# Mutating a helical minibinder against a Citricoccus HtaA domain

Target, an HtaA domain-containing protein from Citricoccus (possibly a single domain of it): MTTTQIGLLWGVHARFRGYLERLEDGRIEVSDGALIDPDQRIFFPAMAEEPGCFAGAVHFTGHHGMLALTLARPQLMDGLLTVEDPFPDSVPGARLDVVVVRETDGTTTLTEAGADLFLGTYAPGMSFDPVTVTCGGNG

Starting binder, 64 residues: PPLSPAQIRALRRITREYRSLERGLYDRLRNPDLSPLRRRRIYRQIDQLTETFYAAVQEELEKN

The two are predicted to dock like this:
């Protein structure tokens, strides 16, 4: 049985996913309703009462825990993709800008704050994977 | 007790991974326009990275 559900489909960054997939201890895991498709892209289901808000989280880990990154409950609004601010000094409800999204084709570029999430591995302004709002759960 | 060849290889790999990640964080600190908040967050990331590195090394050493 398949269920049609609107959501955000985002691979985050193909180079980063590929890097983790080649690590002996690399892991890409999801929670809170997010799904991983066969191409390792992440589907974040839409929240029923909140346009542009998505449920779920993706967790990237590797290097014996030295690399650990969570992207949770993305929001896509006005050409910007944000997540819950994961830093310990954030206040409840704080958002962190991850990528700017070009509305015409869904292409993305990393923000200054987003670069902080990736531990300085990627420069601000770097292209990340495109985002798509799509139906999940069926082929 | 002496380290096994496998432990030595693992420790070298863990150390290379640490140095690579640490370099990325210190490279971010070179930005002259970095706000005090973002600078503080990067330093906390370096501290967390270092703690995790030592924990990983200790865990590997305990595989006698």

The site combines a target loop running from His63 to Met66, a helix bearing the acidic Glu112 and Asp116, and loops containing Phe87 to Asp89 and Leu119 to Thr121. The binder meets it with two helices. All structures and binding outcomes here come from prediction rather than measurement. Each mutant is compared with its parent, the best design up to that point.

## 1. L21I, G24N, I42T

With L21I, G24N and I42T, computed binding goes up. On the binder's first helix, Leu21 lay against target His63 and Met66, whereas Ile21 bridges Met66 and Leu119. Asn24 reaches target Gly120, which the glycine only grazed. On the second helix, Thr42 makes no lasting contact. Fuller coverage around Leu119 may explain the gain, though no mutation is isolated. This mutant becomes the parent.

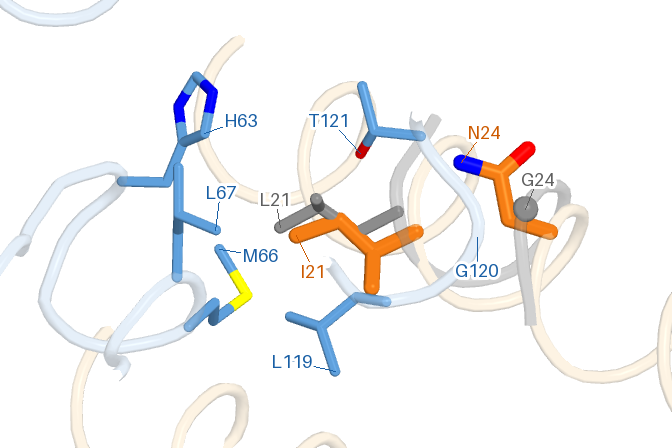
L21I and G24N near target Met66, Leu119 and Gly120, with old side chains gray, new ones orange and target residues blue. These views use one predicted model apiece and draw its polar contacts as dashes; a bond that most other predictions lack is treated as absent in the text.

## 2. R28E, L37F, L49F

Together, R28E, L37F and L49F are predicted to impair binding severely. The mutant cannot be placed reliably, so only the old contacts offer clues. Binder Arg28 formed a salt bridge with target Asp116, which glutamate could repel, and Leu49 rested on Met66, where a ring may not fit. Leu37 hardly reached the target. The parent stays.

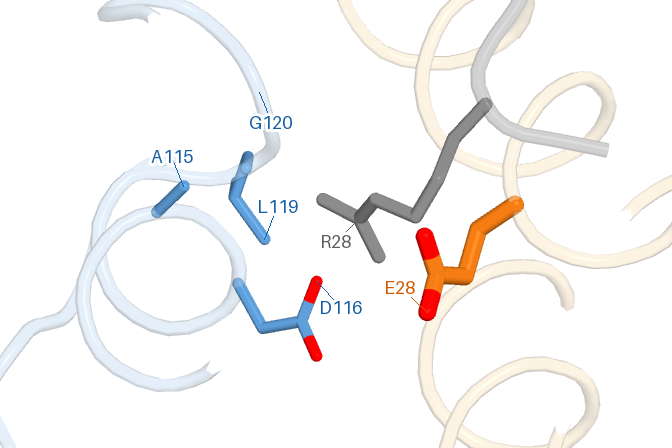
R28E beside target Asp116, Leu119 and Gly120.

## 3. R44Y, T52F, F53D

The calculation strongly disfavors R44Y, T52F and F53D. On the second helix, Tyr44 and Phe52 keep their predecessors' target partners, but Asp53 abandons Met66, plausibly because a carboxylate suits methionine poorly. Binder Ile14 and Ala56 also lose target His64, despite a new hydrogen bond to it from Glu59. All three mutations are dropped.

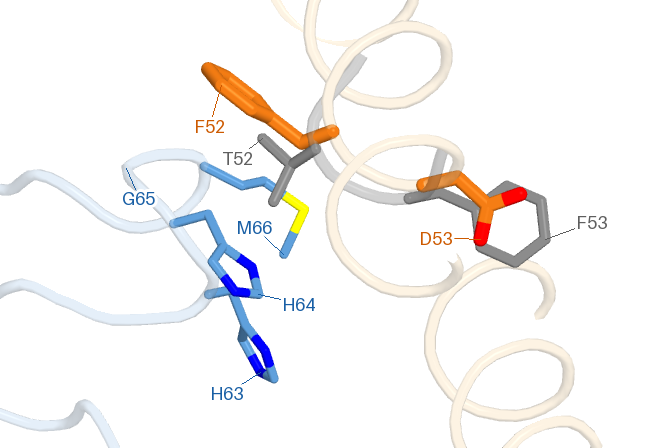
T52F and F53D by target His63 to Met66, with the old binder laid onto the new pose.

## 4. R13E, I21L, N24Q

Computed binding hardly moves with R13E, I21L and N24Q. Binder position 13 has no stable contact either way, and leucine at 21 covers target Met66 and Leu119 as isoleucine did. The longer Gln24 adds hydrogen bonds to the Leu119 backbone and Thr121 without net benefit, perhaps because water serves these groups equally well. The parent is retained.

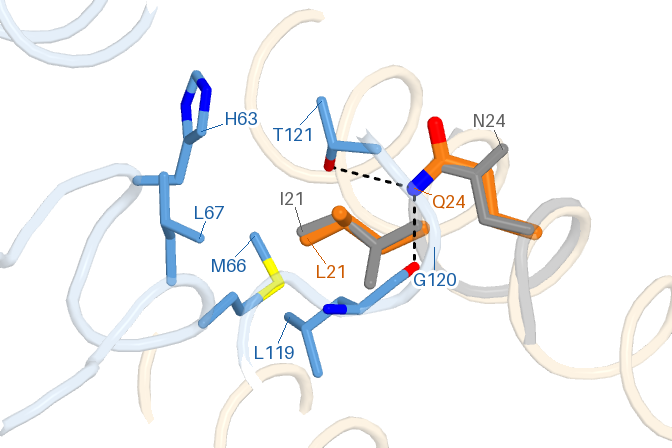
N24Q and I21L near target Met66, Leu119, Gly120 and Thr121.

## 5. R28W, L49W

The R28W, L49W mutant is expected to be a much weaker binder, and no trustworthy pose emerges. Tryptophan at 28 cannot form the salt bridge to target Asp116, and at 49 it may crowd Met66. Mutant 2 changed these same positions, so their effects cannot be separated. Neither mutation is kept.

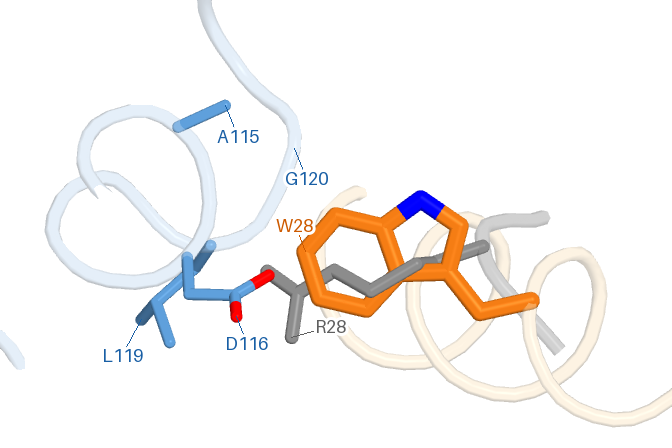
R28W next to target Asp116, Leu119 and Gly120.

## 6. R44D, E59A

R44D and E59A leave computed binding essentially unchanged. Binder Arg44 leaned on target Pro88, and the shorter aspartate lets go, while position 59 has no regular partner before or after. The Pro88 contact therefore looks dispensable. The parent continues.

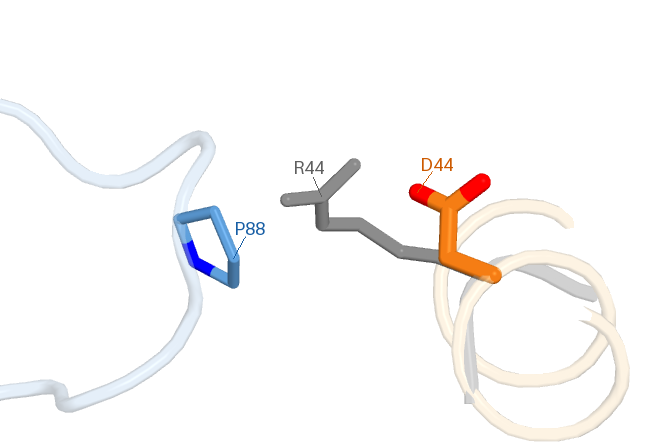
R44D opposite target Pro88.

## 7. R38Y, R44F, Q45V

R38Y, R44F and Q45V are expected to hurt badly. Binder Arg38 formed salt bridges with target Glu112 and Asp116, whereas tyrosine merely rests on Ala113. Val45 keeps Phe87 but loses glutamine's contact with Leu119 and its hydrogen bond to the Asp116 backbone. Phe44 adds Phe87, apparently too little to offset the polar losses along the acidic helix. The mutant is set aside.

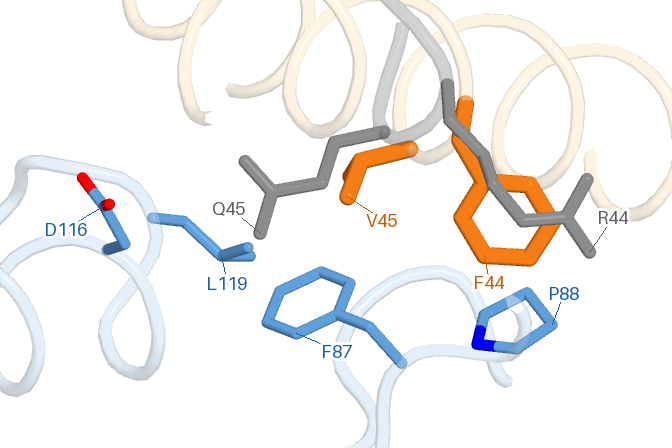
Q45V and R44F among target Phe87, Pro88, Asp116 and Leu119.

## 8. E17R, Q45M

Computed binding falls sharply with E17R and Q45M. On the first helix, Arg17 still hydrogen-bonds to target His63, as glutamate did, and also reaches Tyr19 and Met66. Met45 preserves the Phe87 and Leu119 contacts but cannot bond to the Asp116 backbone. That loss, shared with mutant 7, or the charge reversal beside the histidines could be responsible. The parent stands.

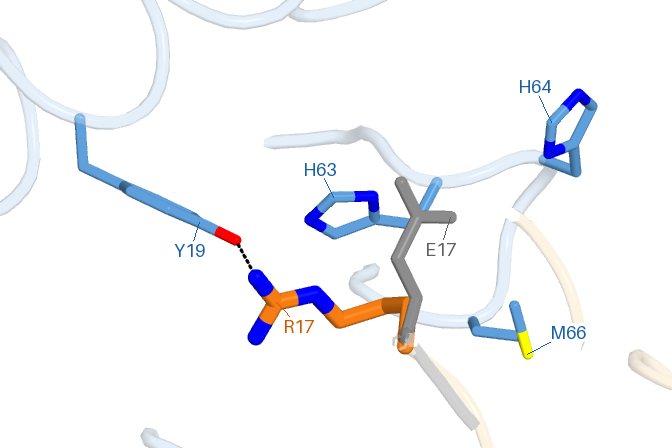
E17R near target Tyr19, His63, His64 and Met66.

## 9. R28V, R40K

R28V with R40K is predicted to improve binding. Val28 gives up the salt bridge to target Asp116 and only brushes Gly120, while position 40 stays out of contact. Binder Arg41 shifts from target Asp85 and Asp89 toward Asp116, and Ile21 picks up His63. Removing Arg28 may make room for Arg41. That bridge is evidently optional, which casts more suspicion on position 49 in mutants 2 and 5. This mutant is the new parent.

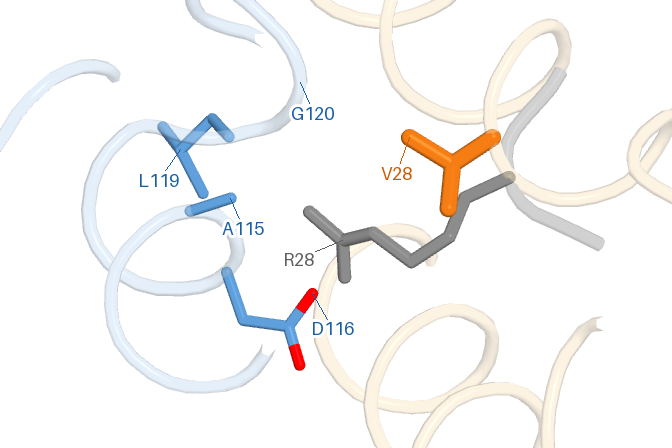
R28V beside target Asp116, Leu119 and Gly120.

## 10. R38E, R44K, F53K

Combining R38E, R44K and F53K sends computed binding steeply down, and the mutant has no dependable placement. Binder Arg38 paired with target Asp116 and lay against Glu112, so glutamate probably faces repulsion there. Lys53 puts a charge where phenylalanine covered Met66. The conservative swap at 44 seems the least likely cause. None is carried forward.

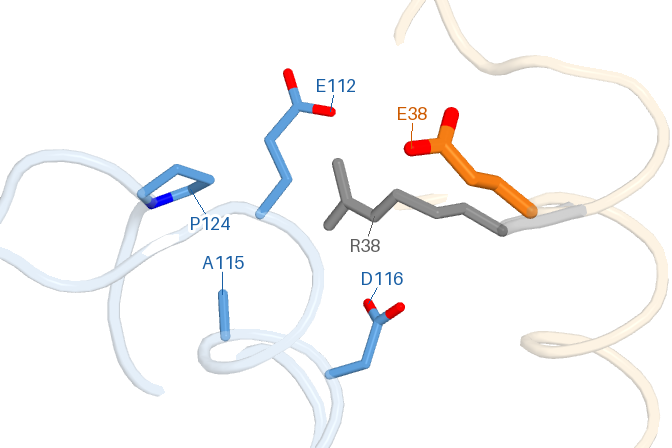
R38E near target Glu112 and Asp116, with the mutant laid onto the parent's pose.

## 11. L25Y, F53V

L25Y and F53V are disfavored by the calculation. Tyr25 still meets target Leu119 and Val53 still meets Met66, but binder Tyr18 loses Met66 and Gln45 loses Leu119. A larger side chain at 25 and a smaller one at 53 may disturb the fit over these hydrophobic residues, despite new polar contacts elsewhere. The parent remains.

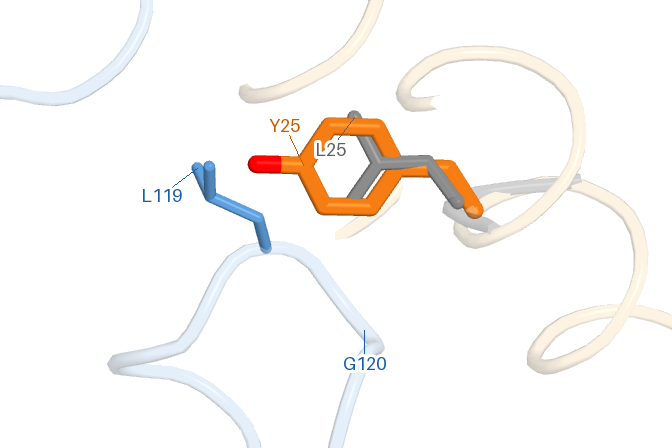
L25Y against target Leu119 and Gly120.

## 12. R13V, Y18R

The R13V, Y18R mutant is expected to be a stronger binder. On the first helix, position 13 trades a faint contact with target Glu24 for an equally faint one with His64. Arg18 lies against Met66 as tyrosine did, presumably through its aliphatic stem. These contacts do not explain the gain. Both mutations pass into the parent.

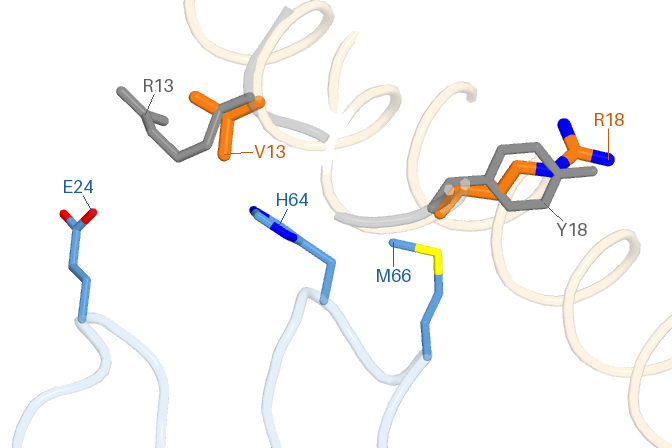
Y18R and R13V near target Glu24, His64 and Met66.

## 13. E17K, R41Y

A large drop in computed binding follows E17K and R41Y, with no credible pose. Binder Glu17 hydrogen-bonded to target His63 and His64, and a positive charge here again accompanies a loss, as in mutant 8. Arg41 lay against Phe87 while forming a salt bridge with Asp116, which tyrosine cannot reproduce. Either change could be the cause, and both are discarded.

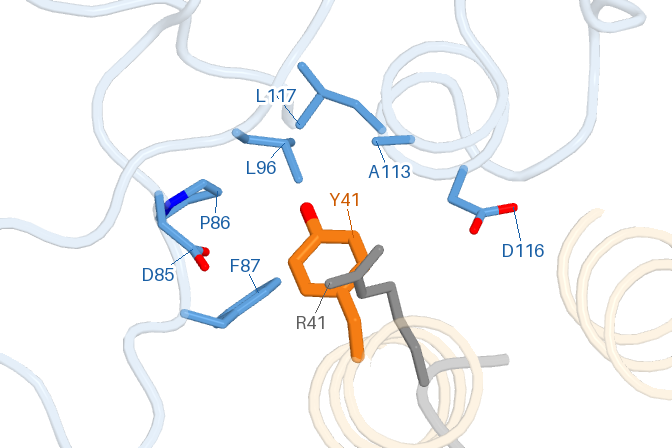
R41Y among target Asp85, Phe87, Leu96 and Asp116.

## 14. I14S, L49V

I14S and L49V are predicted to impair binding greatly. Binder Ile14 covered target His64, which the small, polar serine scarcely reaches. Val49 still touches Met66 but has less surface to offer. Arg41 also swings from Asp116 back to Asp85 and Asp89. Thinner hydrophobic coverage of the target loop is a plausible cause. The parent is unchanged.

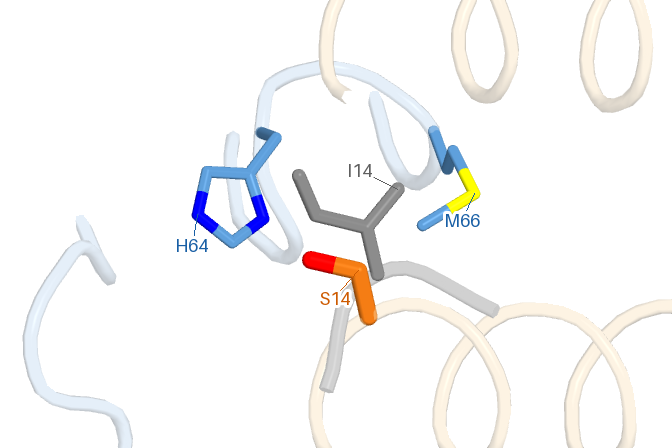
I14S by target His64 and Met66.

## 15. N31D, T50N

The calculation is about indifferent to N31D and T50N. Neither position 31, in the binder's connecting loop, nor 50, on its second helix, holds a contact before or after. Binder Arg44 gains target Asp89 to no evident effect. The parent is kept.

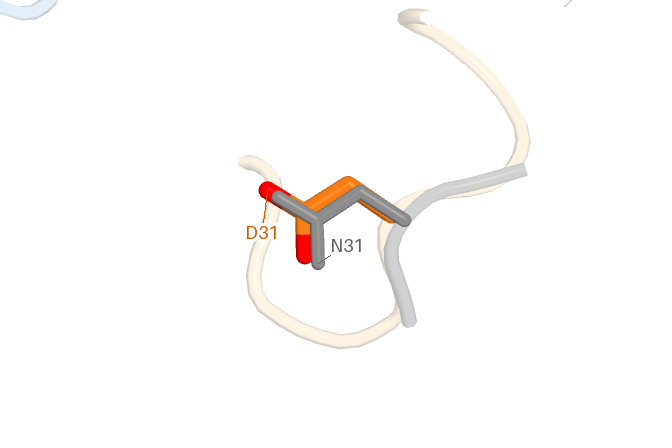
N31D, with no target residue close enough to draw.

## 16. Y26E, L61I

Y26E and L61I are expected neither to help nor to hurt appreciably. These positions, one on each binder helix, have no persistent target partner in either design, which probably explains the tolerance. The mutations are not adopted.

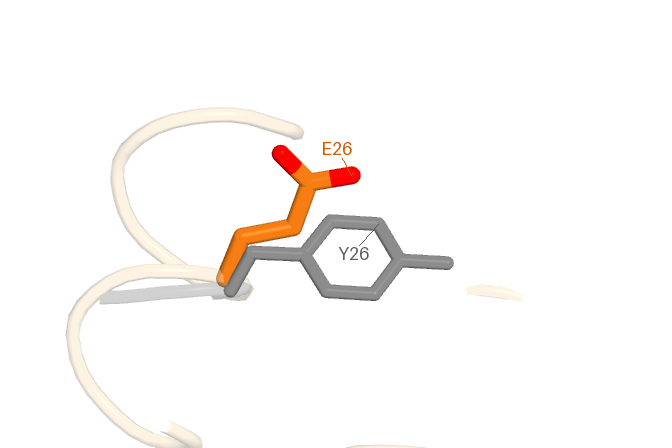
Y26E, with no target residue near enough to show.

## The best design

Mutant 12 is the best overall: PPLSPAQIRALRVITRERRSIERNLYDVLRNPDLSPLRRKRTYRQIDQLTETFYAAVQEELEKN

It carries R13V, Y18R, L21I, G24N, R28V, R40K and I42T. Its modelled interface is confident, and its computed binding is far better than the starting binder's.

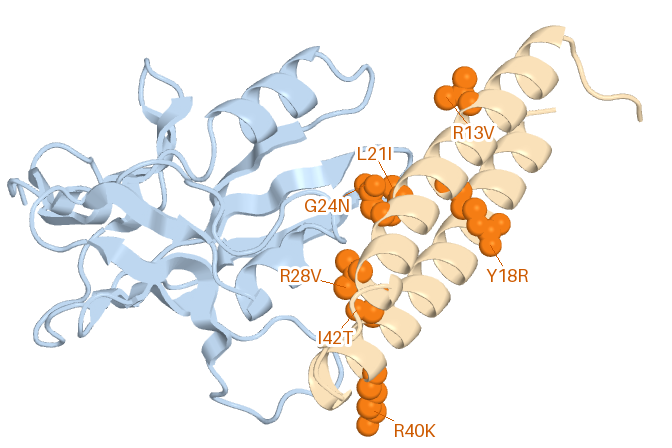
The final complex, with the target pale blue, the binder pale orange and side chains that differ from the start as orange spheres.

## What the target wants

Because mutations came in groups, these preferences are inferences. The predictions favor close nonpolar coverage of target His64, Met66 and Leu119: isoleucine at binder position 14, isoleucine or leucine at 21, leucine at 25 and 49, and phenylalanine at 53, flanked by Arg18 and Thr52. They also favor specific polar partners: Glu17 for the histidines, Arg38 and Arg41 for Asp116, and Gln45 for that residue's backbone.

Valine can replace arginine at 28, and position 24 accepts either amide. Positions 13, 26, 31, 44, 50, 59 and 61 appear tolerant, and extra contacts alone do not ensure a predicted gain.

The predictions argue against resizing Leu49, shrinking Ile14, making position 53 small or charged, placing a positive charge at 17, and removing the arginines at 38 and 41 or the amide at 45.